# Shaping a minibinder against a VapC toxin

The target is a bacterial VapC family toxin from a type II toxin-antitoxin system.

Target sequence: MEPRRVLIDTNVVLWAASDTHRLSRRARSTLNDAATRPWLSAVTGVEIATKVAIGKLRLDLPAGEFIAEGSRSLGAAVLPVTMEHALGVSDLPMHHRDPFDRLLVAQARSEGLAILTADRVFARYDVEVIW

A 69-residue minibinder with three helices serves as the starting design: MREIMKLMLKAFQNEDEEKIEESFEKIFEKYKEYAKKNGFDEDEAKESFARDRIIAFLAFKVDGPKVLN

Modelled complex:
């Protein structure tokens, strides 16, 4: 059986840490499955750190420690942003105006990952969406 | 828009922070036209540009010496 390779969006990381009822049954099942190979984009770390710094997000611990603990708890590896990923953002239609969301699509397409997200707009791209 | 991202990646090759900022000022002028075509207001354009710059920075840190021609 091939492992399910998934890229986790920012909200899923936050919800898995403190608000698990917001995860769908399928999302929880996917994250709990030992065959799942979860990934976090490096941009998720930037997004969380930025939101904490500007007061849009409150965490019980520093953002760096939160991300490290979340990654460990989920068994997720960090996916760096490459030049191929960055250029791929430019090739995508503007279904998301936010380049960070389009970056997740570009990374998922480049790396052969499904995206674990509640955001239905991701389904408008040519990527597998789990929810 | 691929050209704008290529310019951003190339701008980070400068060793001088002042030259990097000068390059991004020029790139932002081009970016505003792109943003207008996609219906962004000026505040949205500034935020989107800042996020694209972050993407370019992260990619530069990973691939830096491999600037695409």

The site is mostly helical. It includes nonpolar target residues such as V43, V46, M83, A86, L87, P99 and F100, with M94, R97 and D98 on a neighboring loop. All structures and binding outcomes here are computed, and none comes from an experiment.

Each trial alters the parent sequence, meaning the best design up to that point.

## Trial 1: S48A

What happens when S48, in the binder's third helix, becomes alanine?

Result: Computed binding goes down sharply. The serine rests against target P99, whereas the variant cannot be placed on the target with confidence. Alanine suits a helix and removes only a hydroxyl, so that group may matter locally, but the contacts do not explain so large a loss. The parent sequence stays.

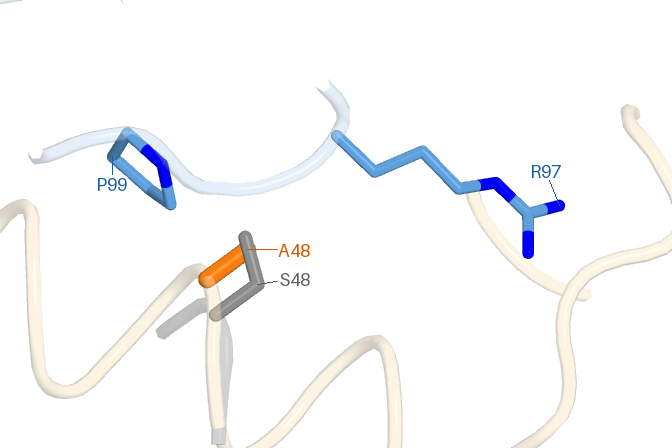
S48A is overlaid on the parent's pose near target R97 and P99, with the old side chain gray, the new one orange and target residues blue. These views use one predicted model apiece and draw its polar contacts as dashes; some don't hold up in repeat predictions, and the text doesn't count them.

## Trial 2: R2N

Can asparagine stand in for R2 in the binder's first helix?

Result: R2N is predicted to be strongly deleterious and is dropped. Arginine lies against target L87 and forms a salt bridge with target D91. The variant has no reliable binding position, plausibly because asparagine is short and uncharged.

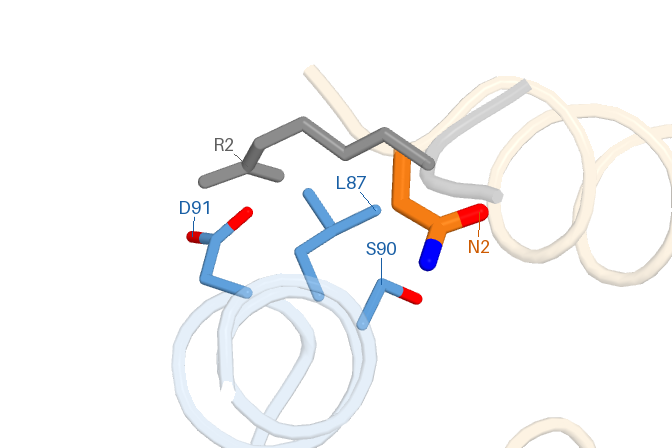
R2N is overlaid on the parent's pose beside target L87, S90 and D91.

## Trial 3: L9P

How does proline fare in place of L9, also in the binder's first helix?

Result: The variant comes out far behind in the prediction and is discarded. Leucine covers target M83 and L87, while the proline version finds no dependable fit. Proline lacks the backbone NH needed for helical hydrogen bonding, so it probably distorts the helix as well as shrinking the nonpolar contact.

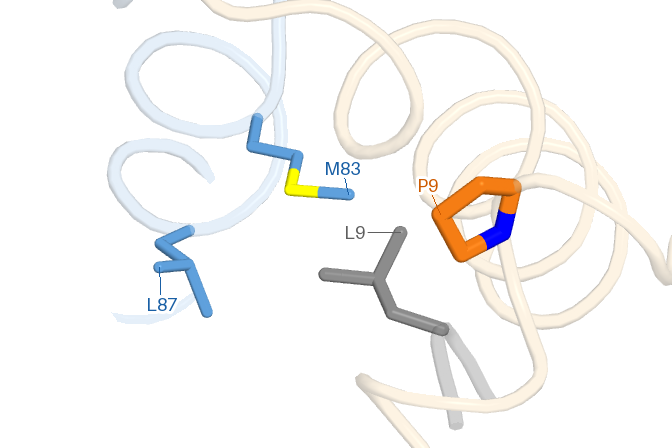
L9P is overlaid on the parent's pose next to target M83 and L87.

## Trial 4: R2L

What does leucine do at binder position 2?

Result: R2L is predicted to be very harmful, so arginine remains. Leucine could in principle pack against target L87, but it cannot pair with target D91, and no convincing complex emerges. Both replacements suggest that arginine's reach or charge matters here.

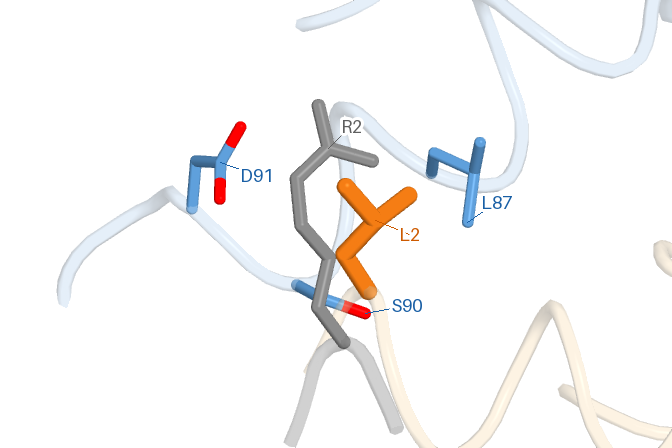
R2L is overlaid on the parent's pose near target L87, S90 and D91.

## Trial 5: E44W

What if tryptophan replaces E44 in the binder's third helix?

Result: Computed binding falls steeply, and the substitution is set aside. Glutamate makes a salt bridge with target R97; with tryptophan, the binder's placement becomes uncertain. An aromatic ring can stack on arginine, but here it apparently cannot replace the charge pairing.

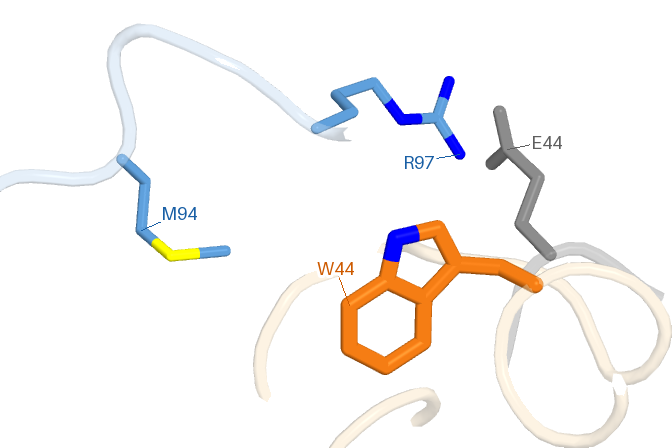
E44W is shown with target M94 and R97.

## Trial 6: L68Q

How does the binder respond when L68, in its terminal loop, becomes glutamine?

Result: The prediction puts L68Q well behind the parent sequence, which stands. Leucine meets target L87, and the variant lacks a trustworthy docked structure. A polar amide is probably a poor partner for that oily side chain.

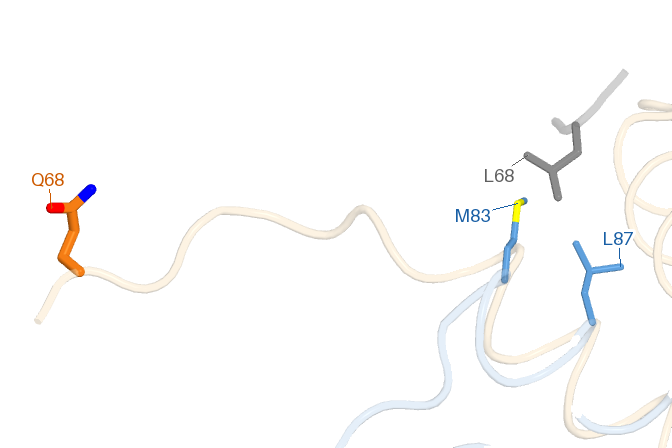
L68Q is overlaid on the parent's pose beside target M83 and L87.

## Trial 7: I55Y

What follows when I55, in the binder's third helix, becomes tyrosine?

Result: A large drop in computed binding rules out I55Y. Isoleucine nestles among target A86, P99, F100 and L103, and no credible arrangement is found with tyrosine. This nonpolar hollow probably has little room for a long ring tipped with a hydroxyl.

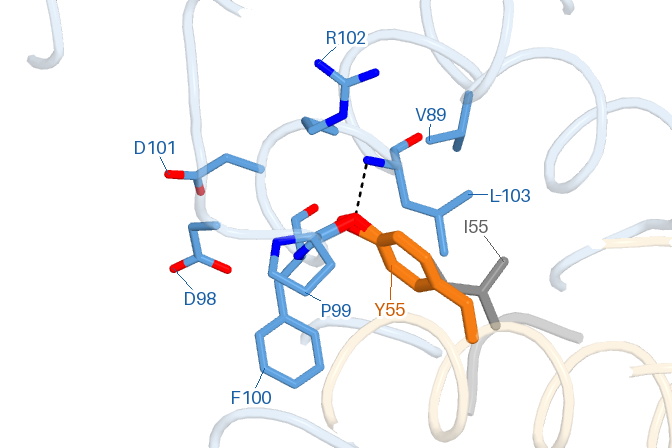
I55Y is shown among target V89, D98, P99, F100, D101, R102 and L103.

## Trial 8: L9Y

How does tyrosine compare with leucine at binder position 9?

Result: L9Y is predicted to be highly deleterious and is not kept. Leucine's packing against target M83 and L87 gives way to an uncertain complex. One possible cause is that tyrosine brings a polar hydroxyl to a greasy surface.

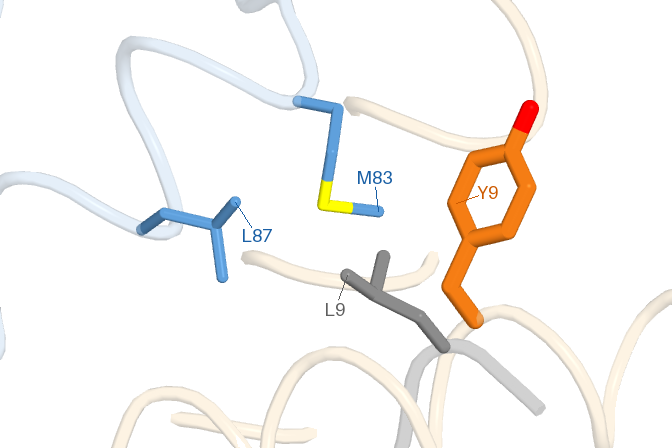
L9Y is shown beside target M83 and L87.

## Trial 9: K6G

What is the effect of glycine in place of K6 in the binder's first helix?

Result: Computed binding goes down a great deal, so lysine stays. K6 only grazes target L87, yet the variant has no well-defined binding position. So light a contact hardly explains the loss; glycine's flexibility may instead weaken the helix.

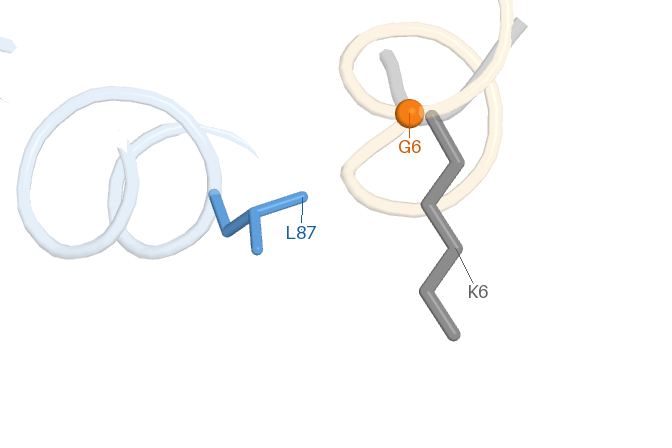
K6G is overlaid on the parent's pose near target L87.

## Trial 10: E22K

What comes of reversing the charge of E22 in the binder's second helix?

Result: E22K is predicted to be beneficial and enters the parent sequence. Neither glutamate nor lysine touches the target consistently, so contacts do not account for the gain. Lysine might ease repulsion among nearby binder glutamates, though that is conjecture.

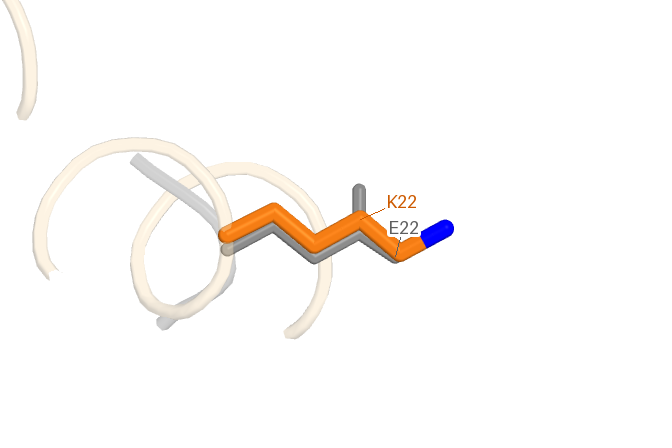
E22K is shown with no target residue close enough to draw.

## Trial 11: L58S

Can serine take the place of L58 in the binder's third helix?

Result: L58S comes out far behind in the prediction and is abandoned. In the current parent sequence, leucine presses against target V81. The variant does not dock convincingly, probably because small, polar serine leaves that valine poorly covered.

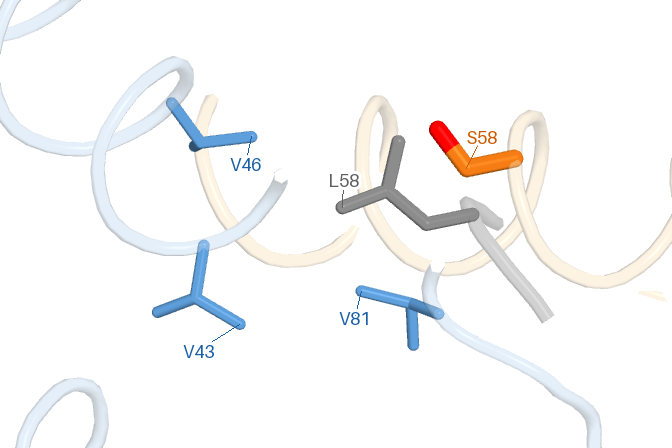
L58S is shown with target V43, V46 and V81.

## Trial 12: L58K

What about lysine at binder position 58?

Result: This substitution is predicted to be severely harmful, and leucine is retained. The contact with target V81 again gives way to an unreliable placement. Lysine has ample length but brings a charge toward valines, so both trials suggest a need for nonpolar bulk.

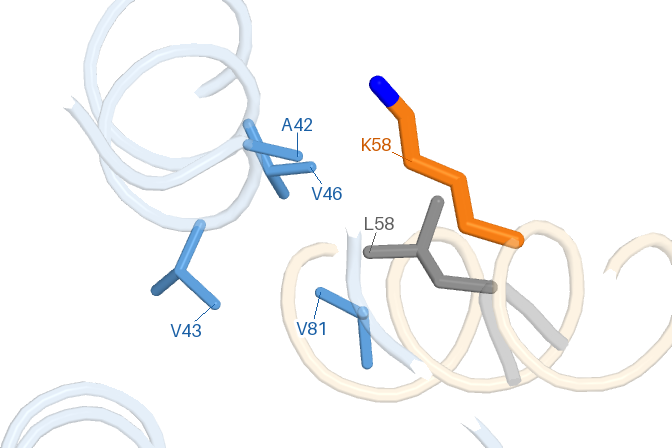
L58K is shown with target A42, V43, V46 and V81.

## Trial 13: Y34I and R51L

What happens with Y34I in the binder's second helix and R51L in its third?

Result: Together they send computed binding far down, and neither is kept. Y34 leans on target M94. R51 forms salt bridges with target E47 and D98 and lies against D98, P99 and F100. The variant yields no dependable complex. Leucine cannot supply those charge pairs, and isoleucine reaches less far than tyrosine, but the blame cannot be divided.

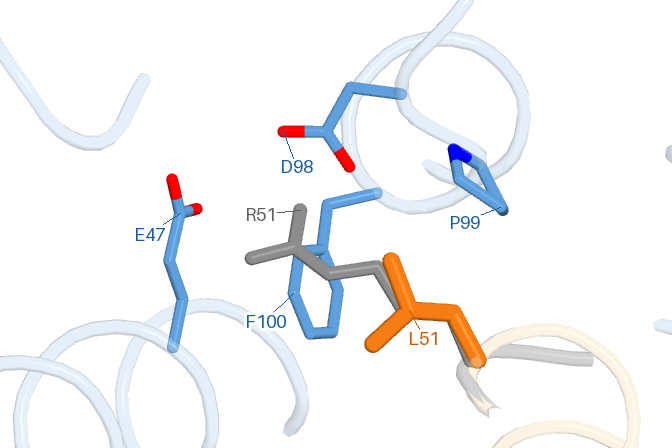
R51L is shown with target E47, D98, P99 and F100.

## Trial 14: L9F and N38Q

How does the binder fare with L9F in its first helix and N38Q in its second?

Result: The pair comes out ahead in the prediction, and both join the parent sequence. F9 keeps leucine's contact with target M83 but not with L87, which binder K6 now packs against. Q38 touches target M94, as asparagine does. Elsewhere, binder Y34 loses contact with target M94, and binder A59 with target V81.

Phenylalanine is tyrosine without the hydroxyl, which may explain why it is tolerated beside methionine, although N38Q could also contribute. Neither substitution is tested alone, so neither can take the credit.

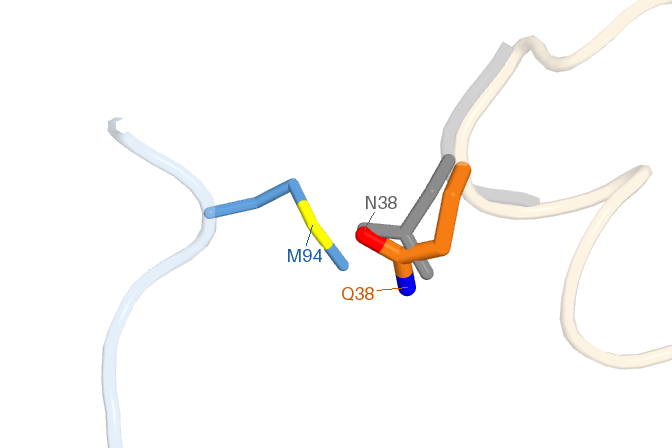
N38Q is shown next to target M94.

## Trial 15: F40K

What does lysine do in place of F40, in the loop between the binder's second and third helices?

Result: F40K is predicted to be strongly deleterious, leaving the parent sequence unchanged. Phenylalanine sits against target M94 and R97, while the variant's position cannot be pinned down. Lysine removes a broad packing surface and may be repelled by the arginine.

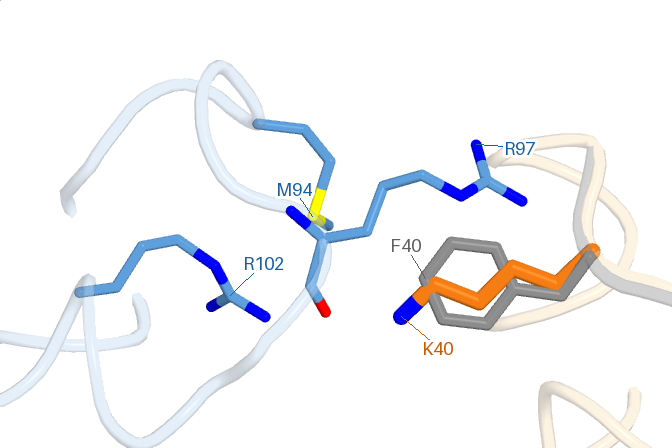
F40K is overlaid on the parent's pose near target M94, R97 and R102.

## Trial 16: D52Y

What if D52, in the binder's third helix, becomes tyrosine?

Result: Computed binding goes up, and D52Y is kept. Aspartate touches target P99. Tyrosine preserves that contact, reaches target V89 and hydrogen bonds to target R102. Its ring and hydroxyl appear to suit a spot with both nonpolar and polar partners. Meanwhile, binder Y34 regains target M94, and binder R2 stops packing against target S90.

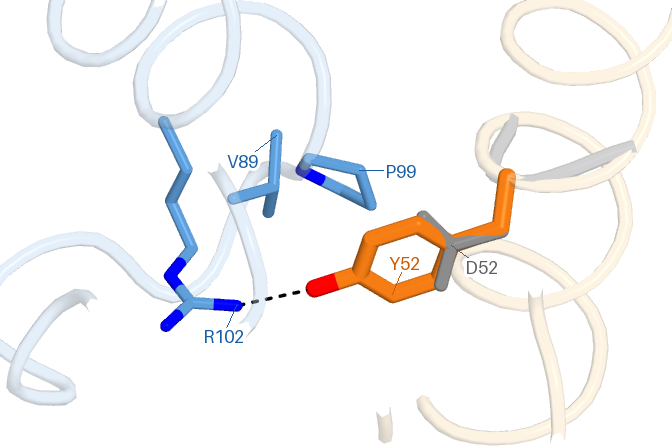
D52Y is shown with target V89, P99 and R102.

## What this target wants from a binder

The best design carries L9F, E22K, N38Q and D52Y. It comes out far ahead of the starting design in the prediction, with a confidently modelled interface.

Final sequence: MREIMKLMFKAFQNEDEEKIEKSFEKIFEKYKEYAKKQGFDEDEAKESFARYRIIAFLAFKVDGPKVLN

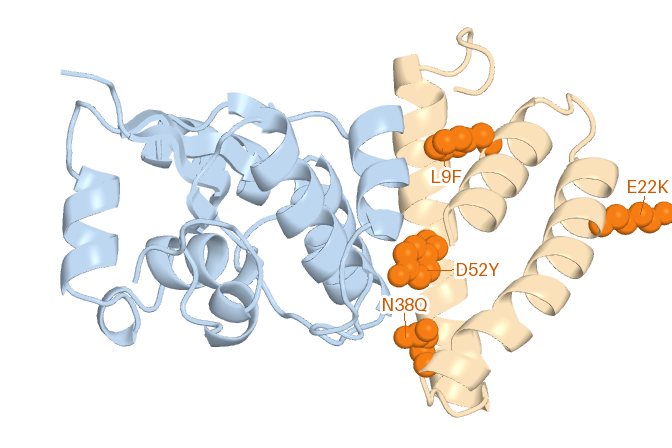
The final complex shows the target in pale blue and the binder in pale orange, with side chains that differ from the start as orange spheres.

The predictions favor a nonpolar center on the binder's third helix: I55 against target A86, P99, F100 and L103, and L58 against target V43, V46 and V81. Alongside them, they favor serine at binder position 48 and tyrosine at 52, whose hydroxyl reaches target R102. Binder M5 and F9 cover the target's A86, L87 and M83 patch, while Y34, Q38 and F40 meet target M94.

Around this packing, the predictions favor complementary charges, with binder E44 facing target R97 and binder R51 facing target E47 and D98, although R51 is only changed alongside Y34. Arginine is preferred at binder position 2, where it finally contacts target L87 and S90 without its initial salt bridge. Lysine at 22 is favored despite making no steady contact.

The predictions disfavor proline or glycine at the tested sites in the binder's first helix, tyrosine at 9 or 55, and polar or charged replacements for its nonpolar residues at 40, 58 and the terminal loop's 68.